The target was a lipocalin-like domain-containing protein from Capnocytophaga canimorsus: MRRTIFIFLLLIGVISCGKNDNNADTSNPLIGIWQLEEEIEQGKVVGKSQRCFYLRTLTCSENTIIRRSYSSSCELNTVVFNYKFKNNTIEVVNEKGETIKAMNFTLEGNKLTFNNTVKGEDGSDVILISVYRKVDKLPIP

The starting design was a 64-residue minibinder: KNYTYRLDDLIKIAEEALELYRLGSPNAKRVGNILYFRKDGFEYTVFLDDNDKPIEIHPSALPQ

All structures and binding effects described here were computed, and none was measured.

The site consisted mostly of target strands. The binder's first strand paired with the backbone of target Leu76, Thr78 and Val80, while its first helix lay against target Val79, Phe81, Ile100 and the Asn94–Glu95 loop. Other binder residues reached target Val118, Lys119 and Glu121. Each variant was made from the current lead, initially the starting design, and compared with it.

The first variant combined N2G and V31F. Binder Asn2, in the first strand, had rested against target Leu76, and Val31, in the second, against target Glu121. The modelled interaction stayed about the same, so neither change was kept. The pose shifted, Gly2 only grazed Leu76, and Phe31 found no steady partner. A new contact between binder Ile34 and target Asp122 may have offset the losses.

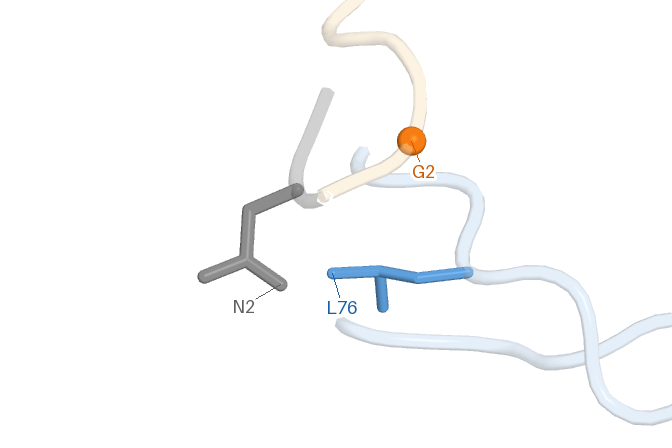
N2G beside target Leu76, with the old side chain in gray, the new in orange and target residues in blue. These views use one predicted model apiece and draw its polar contacts as dashes; a bond that most other predictions lack is treated as absent in the text.

D8N altered a first-helix aspartate that touched target Asn94 and Glu95 and hydrogen-bonded to the Glu95 backbone, despite their like charges. This variant came out behind in the prediction. It could not be placed reliably, suggesting that the carboxylate's hold on the loop outweighed any repulsion.

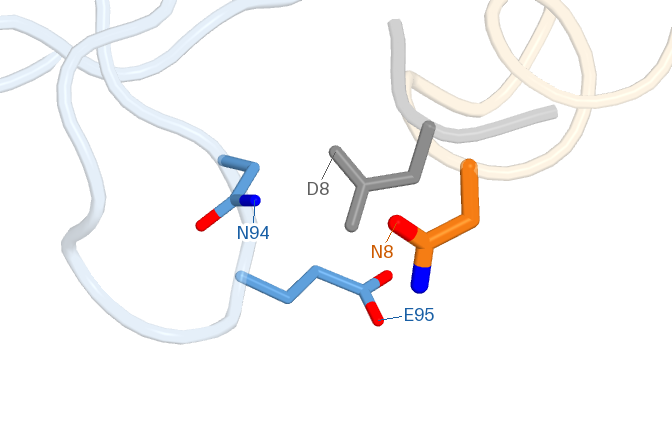
D8N laid onto the current lead's pose, with target Asn94 and Glu95.

Next came F47M with A61Y. Binder Phe47, in the fourth strand, had leaned on target Val118, while Ala61, in the fifth, just reached target Glu75. The modelled interaction got weaker, and the binding mode became uncertain. Flexible methionine may have replaced the flat ring poorly, although the bulk of Tyr61 could also have been responsible.

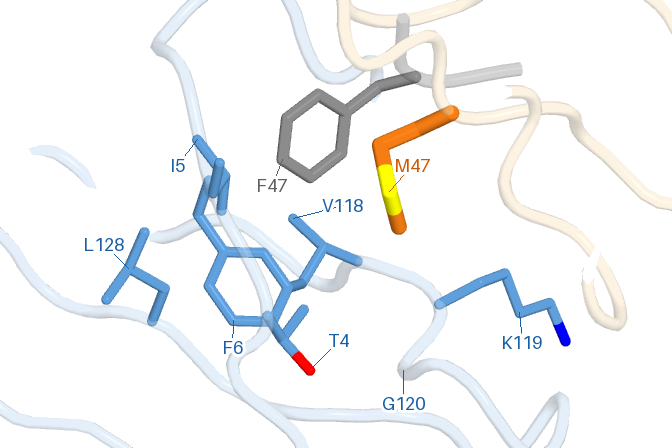
F47M with target residues including Val118, Lys119 and Leu128.

D50R and I55E changed a loop aspartate and a fifth-strand isoleucine that brushed target Lys119 and Lys101, respectively. The prediction was essentially unchanged, and the current lead stood. Arg50 made no lasting contact. Glu55 formed a salt bridge with Lys119 but also approached target Asp125, so attraction and repulsion may have cancelled.

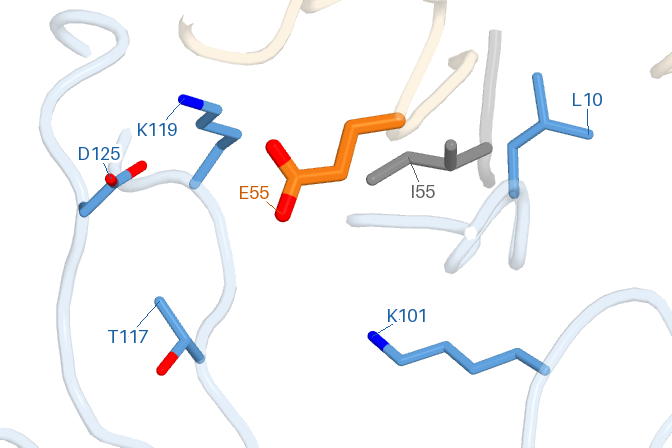
I55E with target residues including Lys101, Lys119 and Asp125.

N2D was paired with A61L, at the binder positions lying against target Leu76 and just within reach of target Glu75. This variant drew level in the prediction and was set aside. Asp2 skimmed Leu76, and Leu61 had no steady contact. In a shifted pose, binder Ile57 and Pro59 met target Leu10 and Phe8, while binder Tyr5 left target Val79, perhaps an even trade.

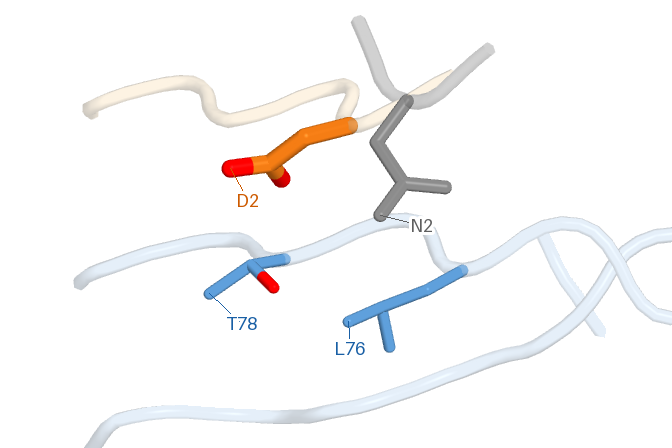
N2D with target Leu76 and Thr78.

L10Q and G32Q replaced a first-helix leucine that sat against target Val79 and a loop glycine at the fringe of target Gly120 and Glu121. Predicted binding weakened, with no dependable pose. A polar amide would suit the hydrophobic valine poorly, but losing glycine could also have strained the loop.

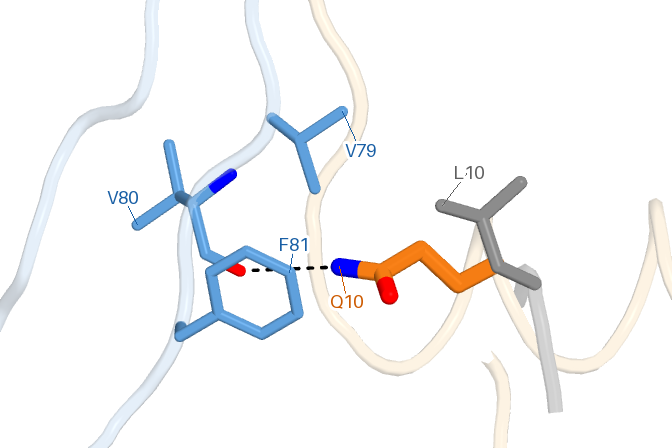
L10Q with target Val79, Val80 and Phe81.

Y3D came together with N33D. Binder Tyr3 had made backbone hydrogen bonds to target Leu76 and Thr78, and the loop residue Asn33 had touched target Lys119. The pair fell behind in the prediction and gave no trustworthy complex. Aspartate's low preference for strands may have disturbed the pairing, though neither change was tested alone.

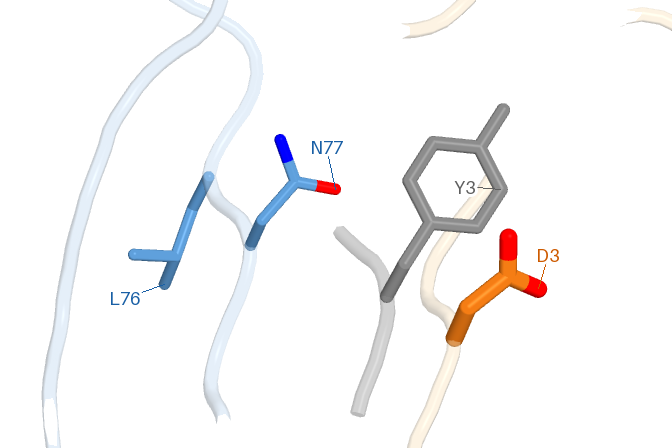
Y3D laid onto the current lead's pose, with target Leu76 and Asn77.

N33Q lengthened the binder amide beside target Lys119 by one methylene. The modelled interaction became much stronger, and this variant became the current lead. In a shifted pose, Gln33 kept the contact and added hydrogen bonds to the Lys119 backbone through both its main chain and its side chain. Binder Tyr5 also gained a hydrogen bond to target Asn77. The extra reach probably let the amide engage while the two backbones lined up.

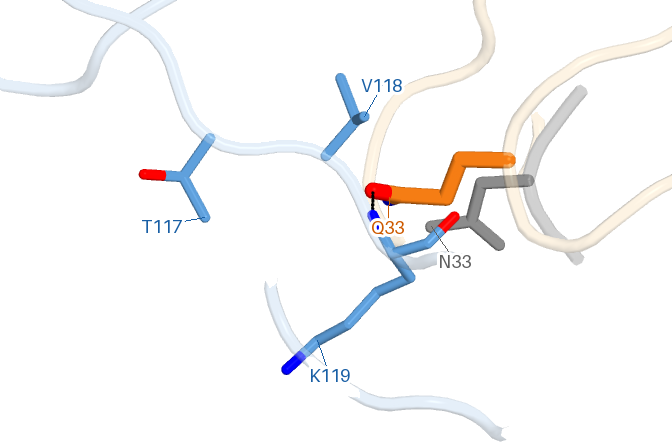
N33Q with target Thr117, Val118 and Lys119.

H58E replaced a fifth-strand histidine that lay against target Phe8 and Arg67 and hydrogen-bonded to the latter. The prediction put it behind the current lead. Glu58 formed a salt bridge with Arg67 and a hydrogen bond to target Ser69. However, binder Glu56 lost its salt bridge to target Lys101, Gln33 its backbone pairing with Lys119, and Tyr5 its bond to Asn77. The local gain apparently cost more elsewhere.

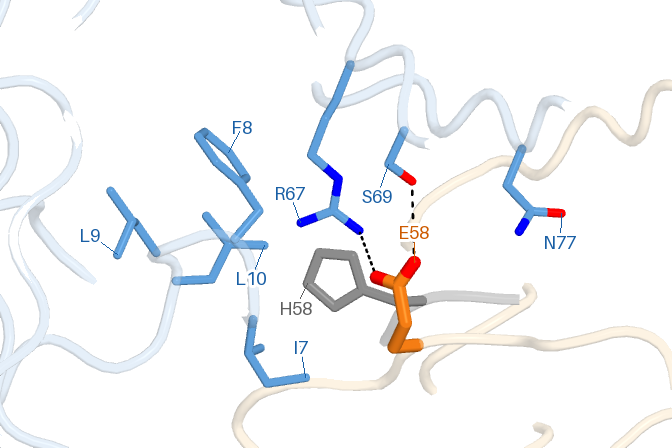
H58E with target residues including Phe8, Arg67 and Ser69.

Y3H exchanged the ring on the binder residue paired with target Leu76 and Thr78. The modelled interaction was far weaker, and the binder's placement was unresolved. Because Tyr3 had bonded through its backbone, the contacts did not explain the loss.

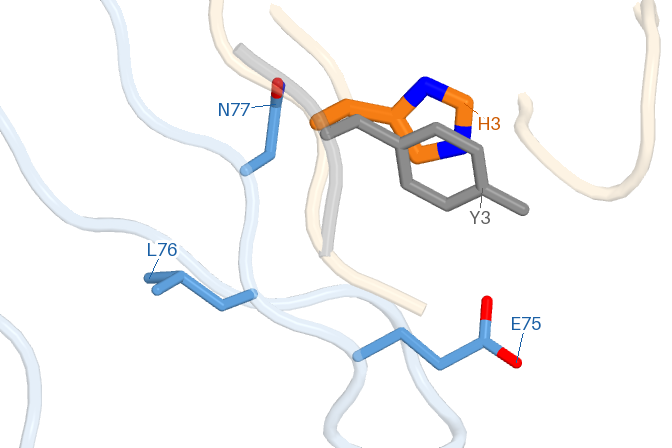
Y3H with target Glu75, Leu76 and Asn77.

Y5F and I57V each trimmed a side chain. Binder Tyr5 had touched target Asn77 and Val79, hydrogen-bonded to Asn77, and paired with the backbone of Thr78 and Val80. The backbone of binder Ile57 had bonded to target Arg67. This variant came out far ahead in the prediction, and both changes were carried forward. The backbone bonds persisted at both positions, while Phe5 lost the tyrosine's side-chain contacts. The contacts thus offered no explanation, and neither change could be credited alone.

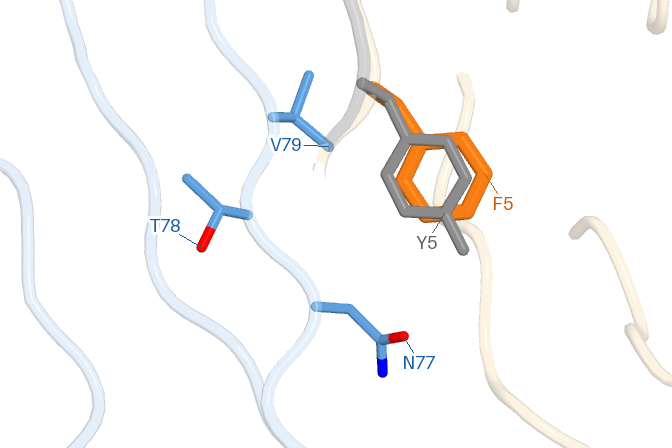
Y5F with target Asn77, Thr78 and Val79.

F5Q and F47W replaced two binder phenylalanines, the first paired with target Thr78 and Val80, the second now nestled against target Val118 and Leu128. Predicted binding dropped sharply, and no reliable arrangement emerged. Glutamine may have been too polar, tryptophan too large, or both.

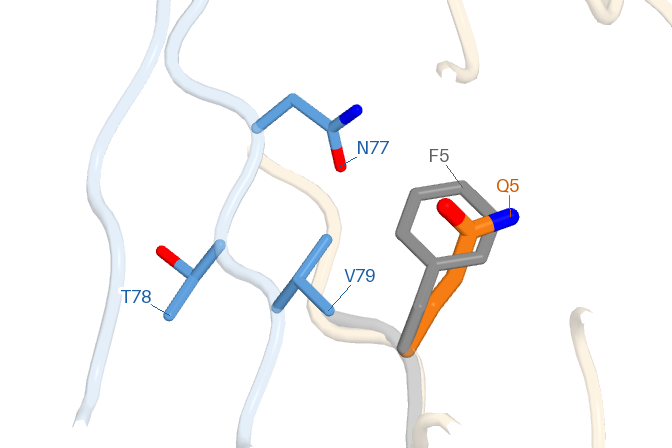
F5Q with target Asn77, Thr78 and Val79.

Y3S removed the ring from binder Tyr3, still paired with target Leu76 and Thr78. The modelled interaction held steady, and the change was not adopted. Ser3 preserved the pairing and hydrogen-bonded to target Asn77, while binder Asn2 and Ala61 gained bonds to Leu76 and Asn77. These may have compensated for the missing ring.

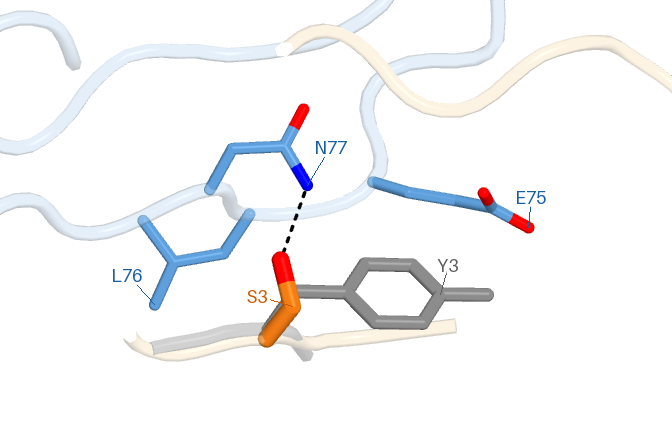
Y3S with target Glu75, Leu76 and Asn77.

V31D put a carboxylate where binder Val31 had rested on target Glu121. The variant finished far behind in the prediction, without a convincing pose. Repulsion between the acids was a plausible cause, consistent with the earlier tolerance of uncharged phenylalanine.

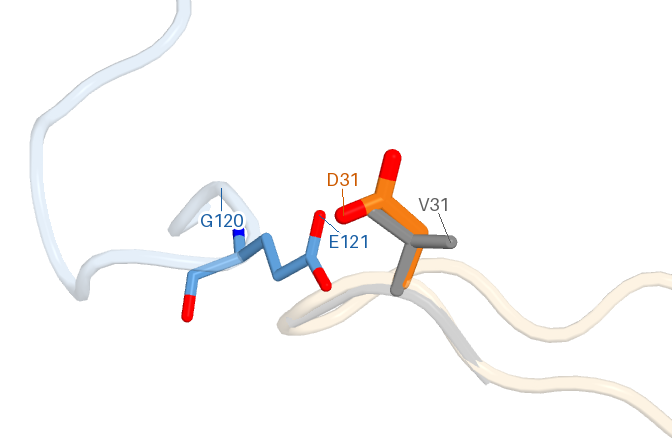
V31D laid onto the current lead's pose, with target Gly120 and Glu121.

P59Q changed a fifth-strand proline in contact with target Val79. The modelled interaction weakened greatly, leaving the binder's position in doubt. Proline probably supplied both a rigid backbone and a small nonpolar surface suited to valine.

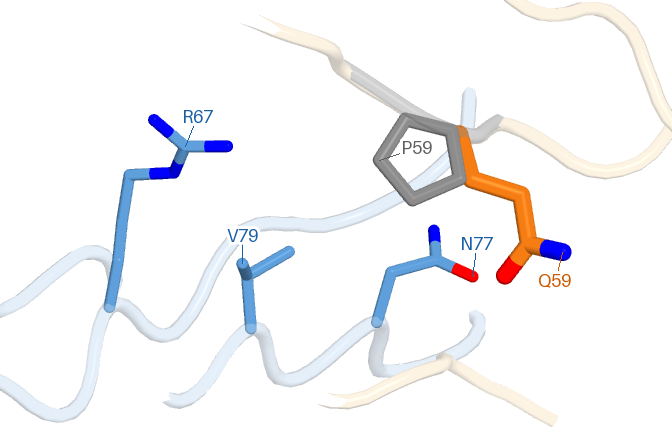
P59Q laid onto the current lead's pose, with target Arg67, Asn77 and Val79.

T4Y was combined with E56D. Binder Thr4, in the first strand, had touched target Thr78, and Glu56, in the fifth, had formed salt bridges with target Arg67 and Lys101. The modelled interaction got stronger, making this the current lead. Tyr4 spanned target Thr78 and Val80, and Asp56 kept both bridges. The backbone of binder Pro59 gained a bond to target Asn77, though binder Leu7 lost contact with target Ile100. The broader ring, the shorter and less flexible acid, or both may have helped.

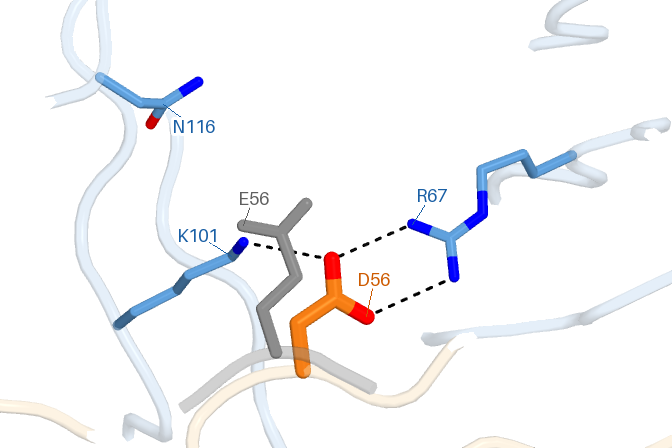
E56D with target Arg67, Lys101 and Asn116.

Y4F took the hydroxyl off the binder ring covering target Thr78 and Val80. The prediction showed no clear difference, so tyrosine stayed. Phe4 covered the same residues, suggesting that the hydroxyl contributed little.

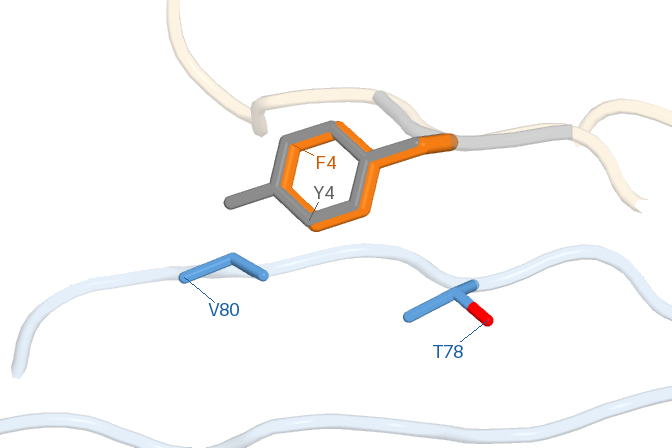
Y4F with target Thr78 and Val80.

The best design carried T4Y, Y5F, N33Q, E56D and I57V, and came out far ahead of the start in the prediction, with a confidently modelled interface. Its sequence was: KNYYFRLDDLIKIAEEALELYRLGSPNAKRVGQILYFRKDGFEYTVFLDDNDKPIDVHPSALPQ

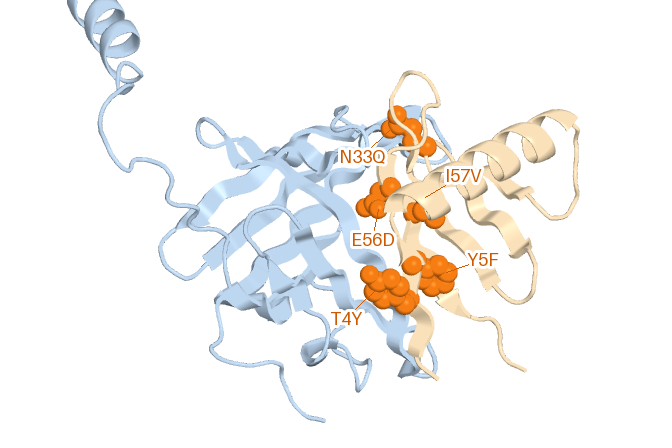
The final complex, with the target in pale blue, the binder in pale orange and side chains that differ from the start as orange spheres.

Overall, the predictions favored a binder whose backbone at positions 3, 5 and 7 paired with the target strand from Leu76 to Val80, and whose Gln33 held the backbone of target Lys119. Glutamine there was the only gain traced to a single change. Phe5 with Val57 was favored as a pair, as was an aromatic ring at position 4 with Asp56, which bridged target Arg67 and Lys101. Nonpolar contacts came from binder Leu10 and Pro59 on target Val79, Leu7 on target Phe81, and Phe47 on target Val118. Binder Asp8 and His58 fared better than the asparagine and glutamate tried in their place.

The predictions also disfavored aspartate at binder position 31, glutamine at 59 and histidine at 3, although serine at 3 was tolerated. Evidence against glutamine at 5 or 10, and against replacing Phe47, came only from paired changes. A new salt bridge was not enough to strengthen the modelled interaction when it came with a nearby like charge or the loss of bonds elsewhere.